# Reading a minibinder's interface with a DUF86 protein

Target, a DUF86 domain-containing protein from Leptolyngbyaceae (possibly a single domain): MPRDLHSLFDIVHSAELVVQYTNGVLEEDFSTDEQLQDATIRRLLVIGEAAGRISEAGRNELSTIDWPKIRGLRNRLVHEYDNISLEIVWAIAQTEMTDLVSKIKPLLPTEDQLSTEE

Starting minibinder, 92 residues: RLRRRRRDDDDDDDDARIFALAEEIIEALRRGDVDEAWDALFDFFAVLRRRERRSGGAGRRRVRRLKQLAIAMMFADTEESRRRLLAELRAQ

A model of the two together, with the target as the first chain:
């Protein structure tokens, strides 16, 4: 599990950024903002790549996460980037990133746990 | 035989395809065929994009709801929740 910590932090950090990037954004705004689209897709690609690095033991501990599904998304985005992909990216950004964070973040060391404080 | 199909017939064909694809998402996930589930979801969105171009305001709101439900089905944690979402999708 310690070997997975960097990948798990990458997933949570990128998922939280997707939430931040799209907070208060309308779908119409997303569909015309290429910089936001690129930033959001980059975060999803990071999530998918990091998911591919998770050990079997890590996947077993986090078995409520459908790891093949996350990797399958990345594979589609890498090979099939078009308007349909943007619509799906938007929908995922709106509904699934918070859930992903909620499943992983409680298992990560907090900043306090990484710092020996009283 | 040169009868043209009406626009309503094209909408009915699209609706039938939409519901079949939603069922395919569920069936693929039940089999563990994640790639097939993604393919069905992408096809689902493609059909909805065509339907949206032919739709007025109410039709566009329906399309948005169908897209939301399909994503929820793809990411649902349980078979029971996927079945409930499919029922909701069919009621749209």
């Amino acid at each position: 599990m310690p070997r997975d910590l960097h990948s798990l932090f990458d997933i949570v950090h990128s998922a939280e950024l997707v939430v931040q990037y799209t907070n208060g954004v309308l779908e119409e705004d997303f569909s015309t903002d290429e910089q936001l689209q690129d930033a959001t897709i980059r975060r999803l690609l990071v999530i998918g790549e990091a998911a591919g690095r998770i050990s079997e033991a890590g996947r077993n501990e986090l078995s409520t996460i459908d790891w093949p599904k996350i990797r399958g998304l990345r594979n589609r985005l890498v090979h099939e980037y078009d308007n349909i992909s943007l619509e799906i990216v938007w929908a995922i950004a709106q509904t699934e990133m918070t859930d992903l964070v909620s499943k992983i973040k409680p298992l990560l060391p907090t900043e306090d746990q990484l710092s020996t404080e009283e | 035989r040169l009868r043209r199909r009406r626009r309503d017939d094209d909408d009915d064909d699209d609706d039938a395809r939409i519901f079949a694809l939603a069922e395919e998402i569920i069936e693929a996930l039940r089999r563990g065929d994640v790639d097939e589930a993604w393919d069905a979801l992408f096809d689902f969105f493609a059909v909805l994009r065509r339907r949206e171009r032919r739709s007025g305001g109410a039709g566009r709101r329906r399309v948005r709801r169908l897209k939301q439900l399909a994503i929820a089905m793809m990411f649902a944690d349980t078979e029971e929740s996927r079945r409930r979402l499919l029922a909701e999708l069919r009621a749209q």

The site is a mostly helical surface, where the target's Ile84, Ile88, Ala91 and Ile92 lie among charged Lys69, Arg76, Glu87 and Glu96. Every structure and binding outcome here is a computer model's judgement, not a measurement.

Each step alters the reference, the best design so far, and its swaps are dropped unless they yield a new reference. Swapped residues are the binder's; their contact partners are the target's.

## Helices 2 and 3 across the site

Problem: On binder helix 2, Val34 touches Pro68 and Lys69, and Phe45 touches Glu87 and Ile88. How does V34Q + F45K compare with the reference?

Solution: Its predicted affinity falls far short. No reliable pose emerges, perhaps because polar side chains replace two hydrophobic contacts.

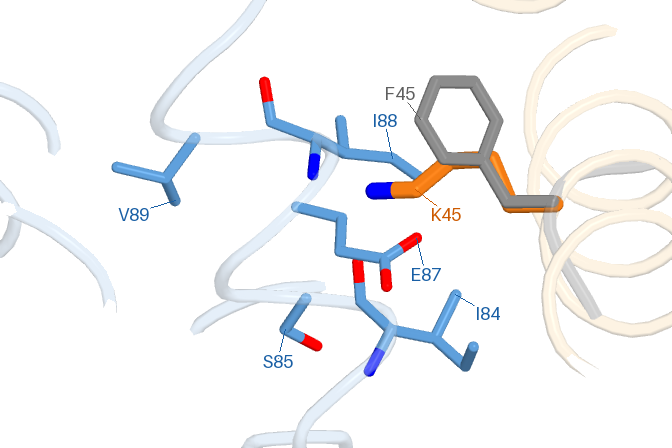
F45K overlaid on the reference pose near target Glu87 and Ile88, with the old side chain gray, the new orange and target residues blue. In every panel, a dashed line is a polar contact in that particular model; only those that persist from model to model count as bonds in the text.

Problem: Along helix 2, Val34 meets Pro68 and Lys69; Phe42 meets Arg76, Ser85 and Ile88; Arg49 meets Asn83 and Ile84 and pairs with Glu87. Is V34D + F42Q + R49Y bad news for binding?

Solution: Yes, the model says so. Asp34 pairs with Lys69 and Gln42 hydrogen-bonds to Ser85, but Tyr49 only grazes Glu87, and binder Trp38 loses contacts. The new polar links apparently cannot repay the losses.

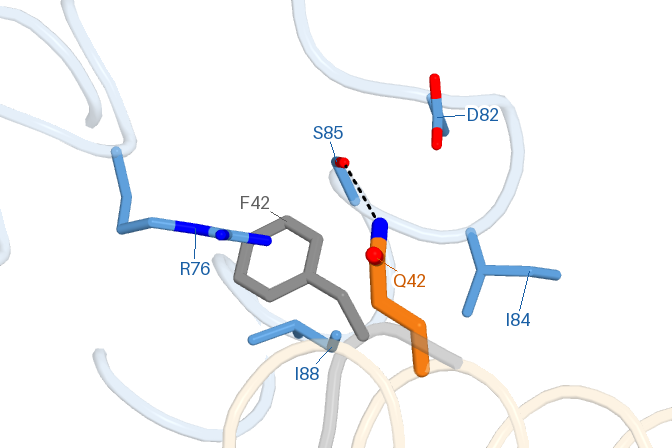
F42Q with target Arg76, Ser85 and Ile88.

Problem: Ala46 (helix 2) brushes Ile84, and Lys67 (helix 3) forms a salt bridge with Glu87. Does A46S + K67M make the binder less effective?

Solution: Yes, less effective in the prediction. Ser46 finds no stable partner, and Met67 touches Glu87 without offsetting its charge, a plausible cost.

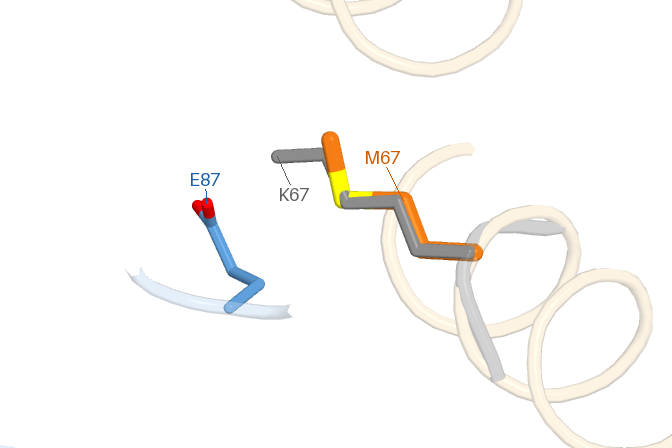
K67M beside target Glu87, with the old binder overlaid on the new pose.

Problem: Trp38 (helix 2) lies against Lys69, Gly72, Leu73, Arg76 and Ile92, hydrogen-bonding to Lys69's backbone. Ile71 (helix 3) touches Ala91. What would you expect from W38V + I71K?

Solution: Expect much weaker binding; the model finds no convincing pose. Valine probably cannot fill the indole's space, while lysine brings charge to a nonpolar spot.

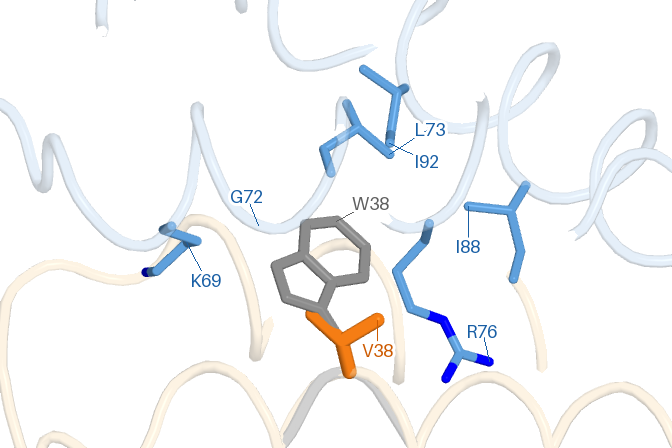
W38V overlaid on the reference pose, with target Lys69, Gly72, Leu73 and Arg76.

Problem: Phe45 rests on Glu87 and Ile88, while Arg49 touches Asn83 and Ile84 and pairs with Glu87. Does F45W + R49Q weaken binding?

Solution: Yes, sharply, as modelled. Trp45 keeps both partners and adds Ser85, but Gln49 holds nothing steadily. The lost salt bridge or the bulkier ring could be responsible.

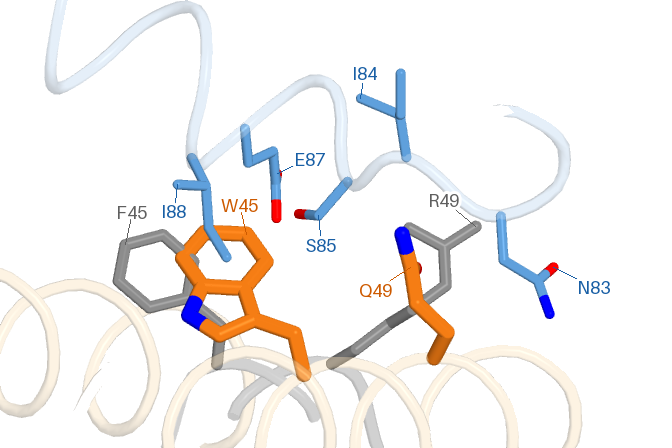
F45W + R49Q with target Ile84, Glu87 and Ile88.

Problem: Ala46 skims Ile84, and Arg64 (helix 3) pairs with Glu27. Where does A46E + R64M stand against the reference?

Solution: Below it in predicted affinity. Glu46 reaches Ile84, but Met64 disengages and binder Arg49 stops pairing with Glu87. Losing both salt bridges may explain the drop.

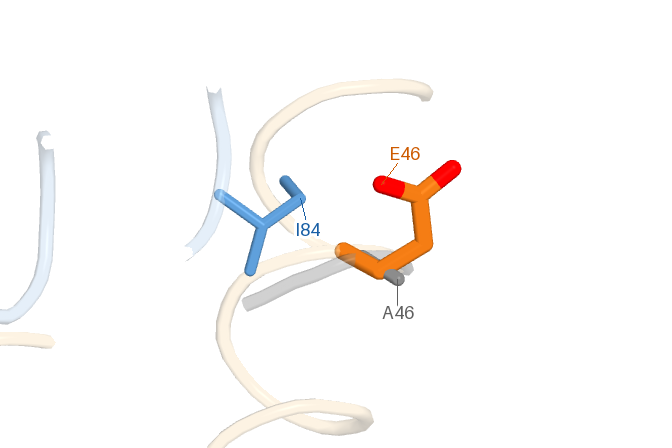
A46E beside target Ile84.

Problem: On helix 3, Ile71 touches Ala91, and Ala72 has no regular partner. Is I71V + A72R bad news?

Solution: No, it is predicted to be good news, and becomes the reference. Val71 contacts Ala91, Ile92 and Glu96, while Arg72 reaches Thr95. The smaller valine may let the helix settle closer, though either swap could drive the gain.

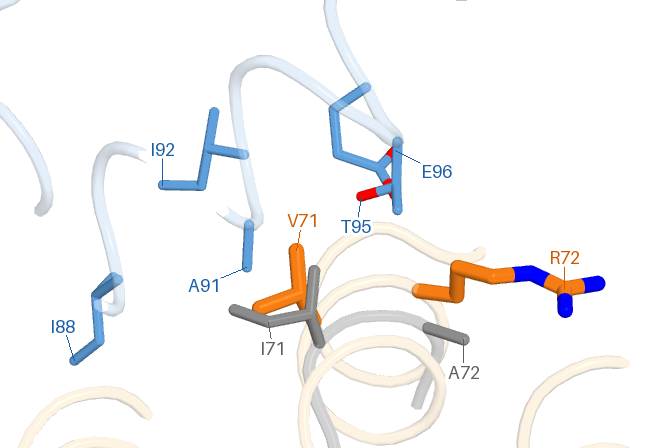
I71V + A72R with target Ala91, Ile92, Thr95 and Glu96.

## Around target Ser85 and Glu96

Problem: Phe42 now touches Arg76, Ile84, Ser85 and Ile88. Arg49 meets Asn83 and Ile84 and pairs with Glu87. Does F42Y + R49H make the binder less effective?

Solution: No, more effective by prediction, so both swaps carry forward. Tyr42 keeps its packing and hydrogen-bonds to Ser85; His49 touches Ile84 and hydrogen-bonds to Glu87. Gln42 also bonded to Ser85, so the advantage may lie in combining that bond with a ring.

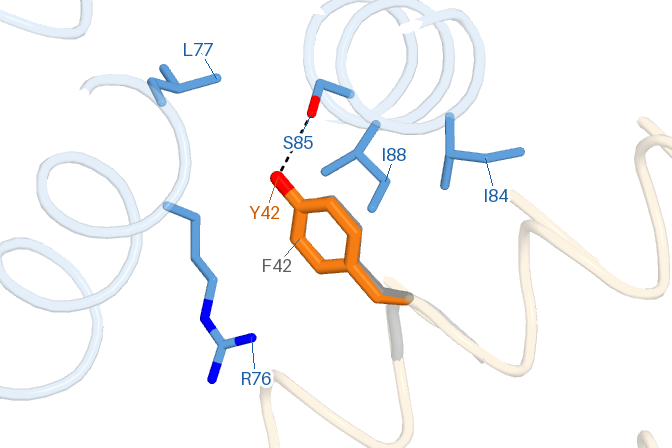
F42Y with target Arg76, Ile84, Ser85 and Ile88.

Problem: Phe75 (helix 3) covers Ile92 and Glu96, and Ala76, in the following loop, makes a backbone hydrogen bond with Lys69. What should F75M + A76V do?

Solution: Expect a large loss of binding. Val76 preserves the bond, but Met75 retains only Glu96, and binder Asp77 loses its salt bridge with Lys103. Flexible methionine may cover Ile92 less well than a ring.

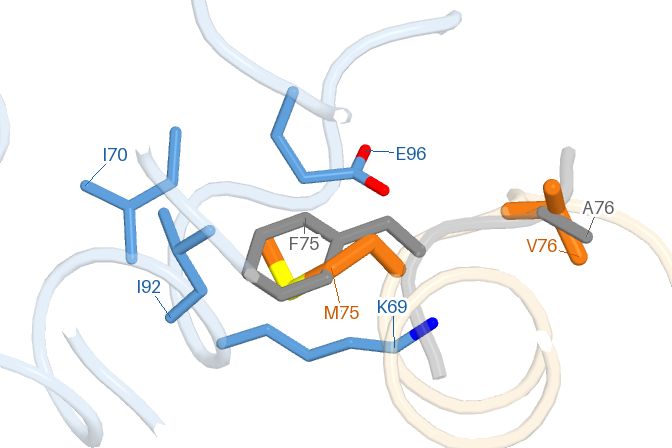
F75M + A76V with target Lys69, Ile92 and Glu96.

Problem: Phe45 spans Glu87, Ile88 and Ala91, while Ala46 hardly reaches Ile84. Does F45H + A46I weaken binding?

Solution: Yes, according to the model. Ile46 settles on Ile84, but His45 misses Ala91. A smaller, more polar ring probably suits this patch less.

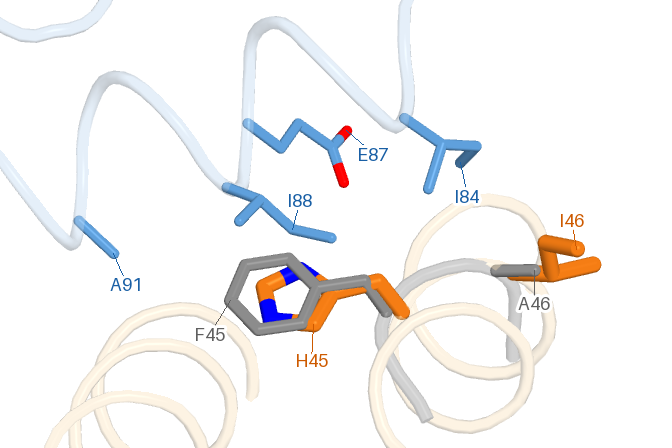
F45H + A46I with target Ile84, Glu87, Ile88 and Ala91.

Problem: Leu29 (helix 1) touches Lys69. Tyr42 bonds to Ser85 amid Arg76, Ile84 and Ile88, and Phe45 spans Glu87, Ile88 and Ala91. How does L29H + Y42T + F45I compare?

Solution: It trails the reference badly in computed affinity. His29 hydrogen-bonds to Lys69, but Thr42 scarcely reaches the target, and Ile45 trades Ala91 for Ile84. Removing both rings likely leaves the interface underfilled.

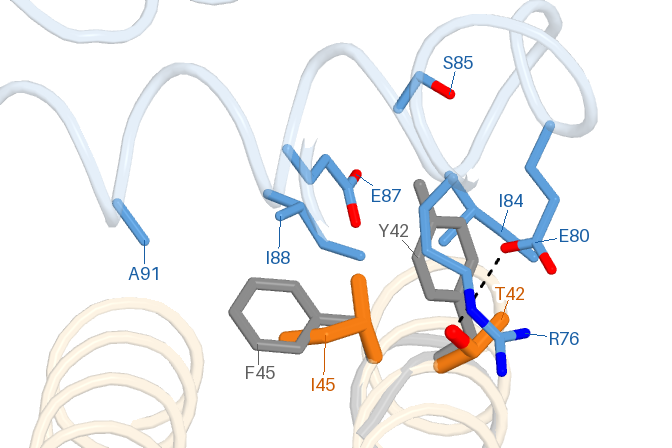
Y42T + F45I with target Arg76, Ile84, Ser85 and Ile88.

## From target Lys69 to Thr95

Problem: Lys67 pairs with Glu87, and Met74 (helix 3) holds Lys69 through packing and a backbone hydrogen bond. Is K67I + M74Y bad news?

Solution: Yes, very bad for predicted binding. Ile67 gives up the salt bridge. Tyr74 keeps Lys69 and bonds to Arg76, but binder Trp38 leaves Gly72 and Leu73, suggesting the new hydroxyl disturbs that region.

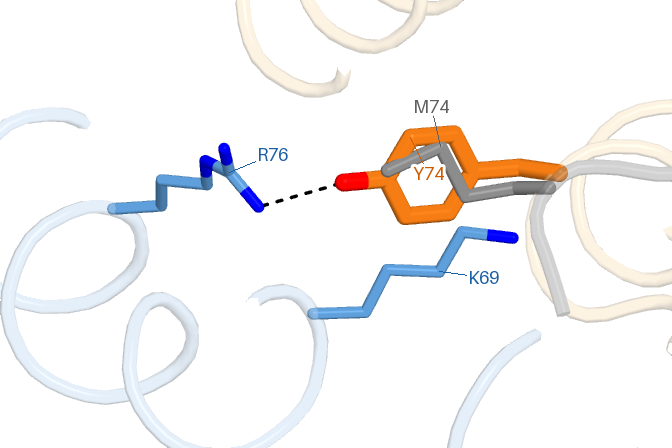
M74Y with target Lys69 and Arg76.

Problem: Trp38 sits against Gly72, Leu73 and Arg76, and binder Arg72 touches Thr95. Does W38M + R72G make the binder less effective?

Solution: Yes, far less, the model predicts. Met38 keeps only Arg76, and the new glycine just brushes Glu96. Methionine probably cannot replace the broad indole, and glycine may loosen the helix.

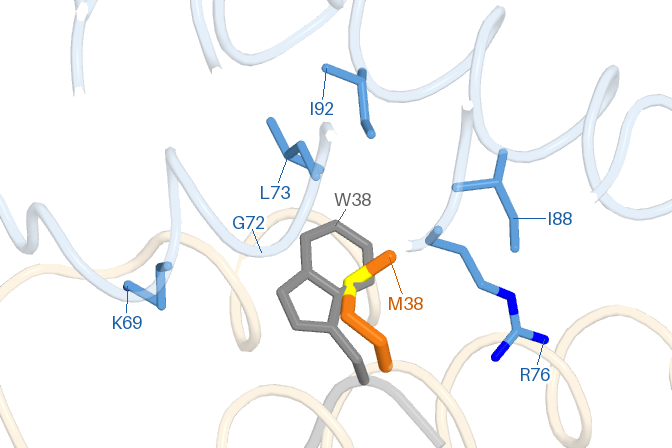
W38M with target Gly72, Leu73 and Arg76.

Problem: Tyr42 contacts Arg76, Ile84, Ser85 and Ile88, and Lys67 pairs with Glu87. What would you expect from Y42L + K67L?

Solution: Expect considerably weaker binding. Leu42 retains only Ile84, Leu67 touches Glu87 and Ile88, and binder His49 loses its bond to Glu87. Hydrophobicity alone seems insufficient here.

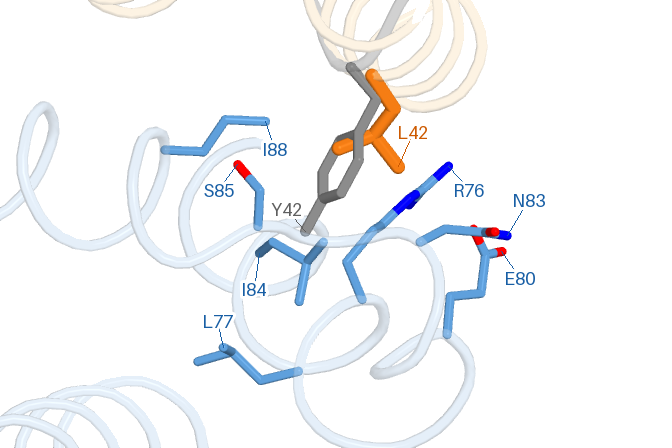
Y42L with target Arg76, Ile84, Ser85 and Ile88.

Problem: Val34 touches Pro68 and Lys69, while Val71 meets Ala91, Ile92 and Glu96. Does V34E + V71L weaken binding?

Solution: Yes, greatly, in the model. Glu34 keeps its partners but approaches negatively charged Asp66, and Leu71 loses Glu96. Repulsion and extra bulk may both contribute.

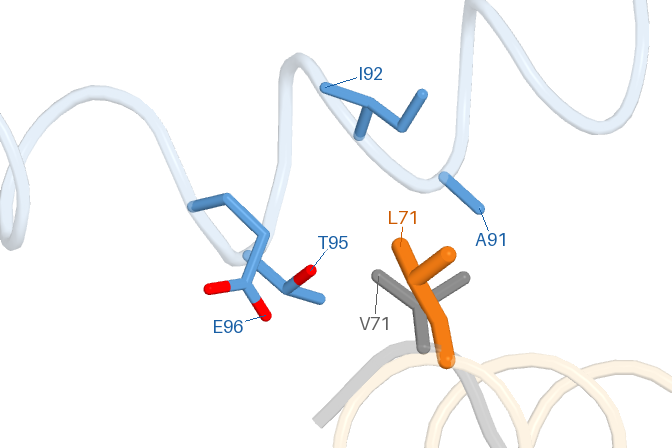
V71L with target Ala91, Ile92 and Glu96.

Problem: Asp43 (helix 2) has no consistent partner. On helix 3, Gln68 touches Thr95 and Met74 holds Lys69. How does D43A + Q68Y + M74F compare with the reference?

Solution: It outperforms it in predicted affinity, and all three swaps stay. Tyr68 hydrogen-bonds to Trp90 and lies across Ala91, Gln94 and Thr95. Phe74 keeps Lys69, and Ala43 remains unengaged. Tyrosine's wider footprint is a plausible cause, though no variant isolates it.

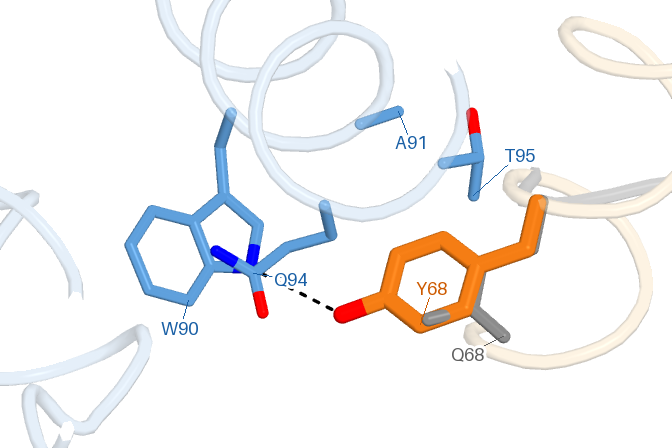
Q68Y with target Trp90, Ala91, Gln94 and Thr95.

## What the target wants

The best design carries F42Y + D43A + R49H + Q68Y + I71V + A72R + M74F. It is predicted to bind far better than the start, with a confidently modelled interface.

Final sequence: RLRRRRRDDDDDDDDARIFALAEEIIEALRRGDVDEAWDALYAFFAVLHRRERRSGGAGRRRVRRLKYLAVRMFFADTEESRRRLLAELRAQ

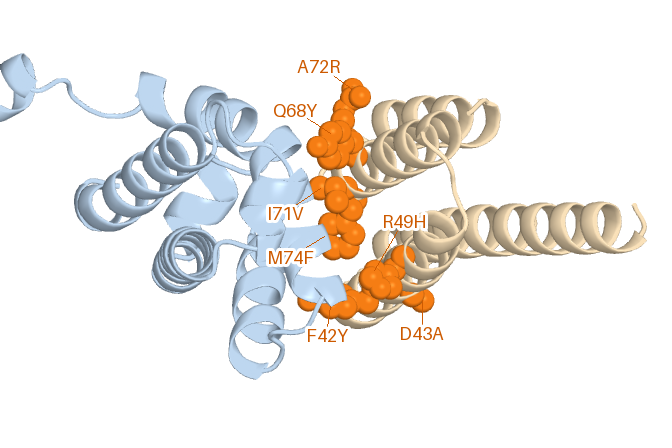
The final complex, target pale blue and binder pale orange, with changed side chains as orange spheres.

Because swaps always came in groups, each positional preference is an inference. On binder helix 2, the predictions favor an aromatic core: Trp38 against target Gly72, Leu73 and Arg76; Tyr42 packing on Ile84 and Ile88 while bonding to Ser85; and Phe45 over Ile88 and Ala91. Target Glu87 appears to want polar partners, supplied by binder His49 and Lys67.

On helix 3, they favor Tyr68 reaching target Trp90, compact Val71 against Ala91 and Ile92, Arg72 at Thr95, Phe74 at Lys69 and Phe75 over Ile92.

They argue against replacing the rings at binder positions 38, 42, 45 and 75 with nonaromatic side chains, removing the charge at 67, or putting polar or acidic residues at 34. An added hydrogen bond seems a poor trade when existing packing is lost.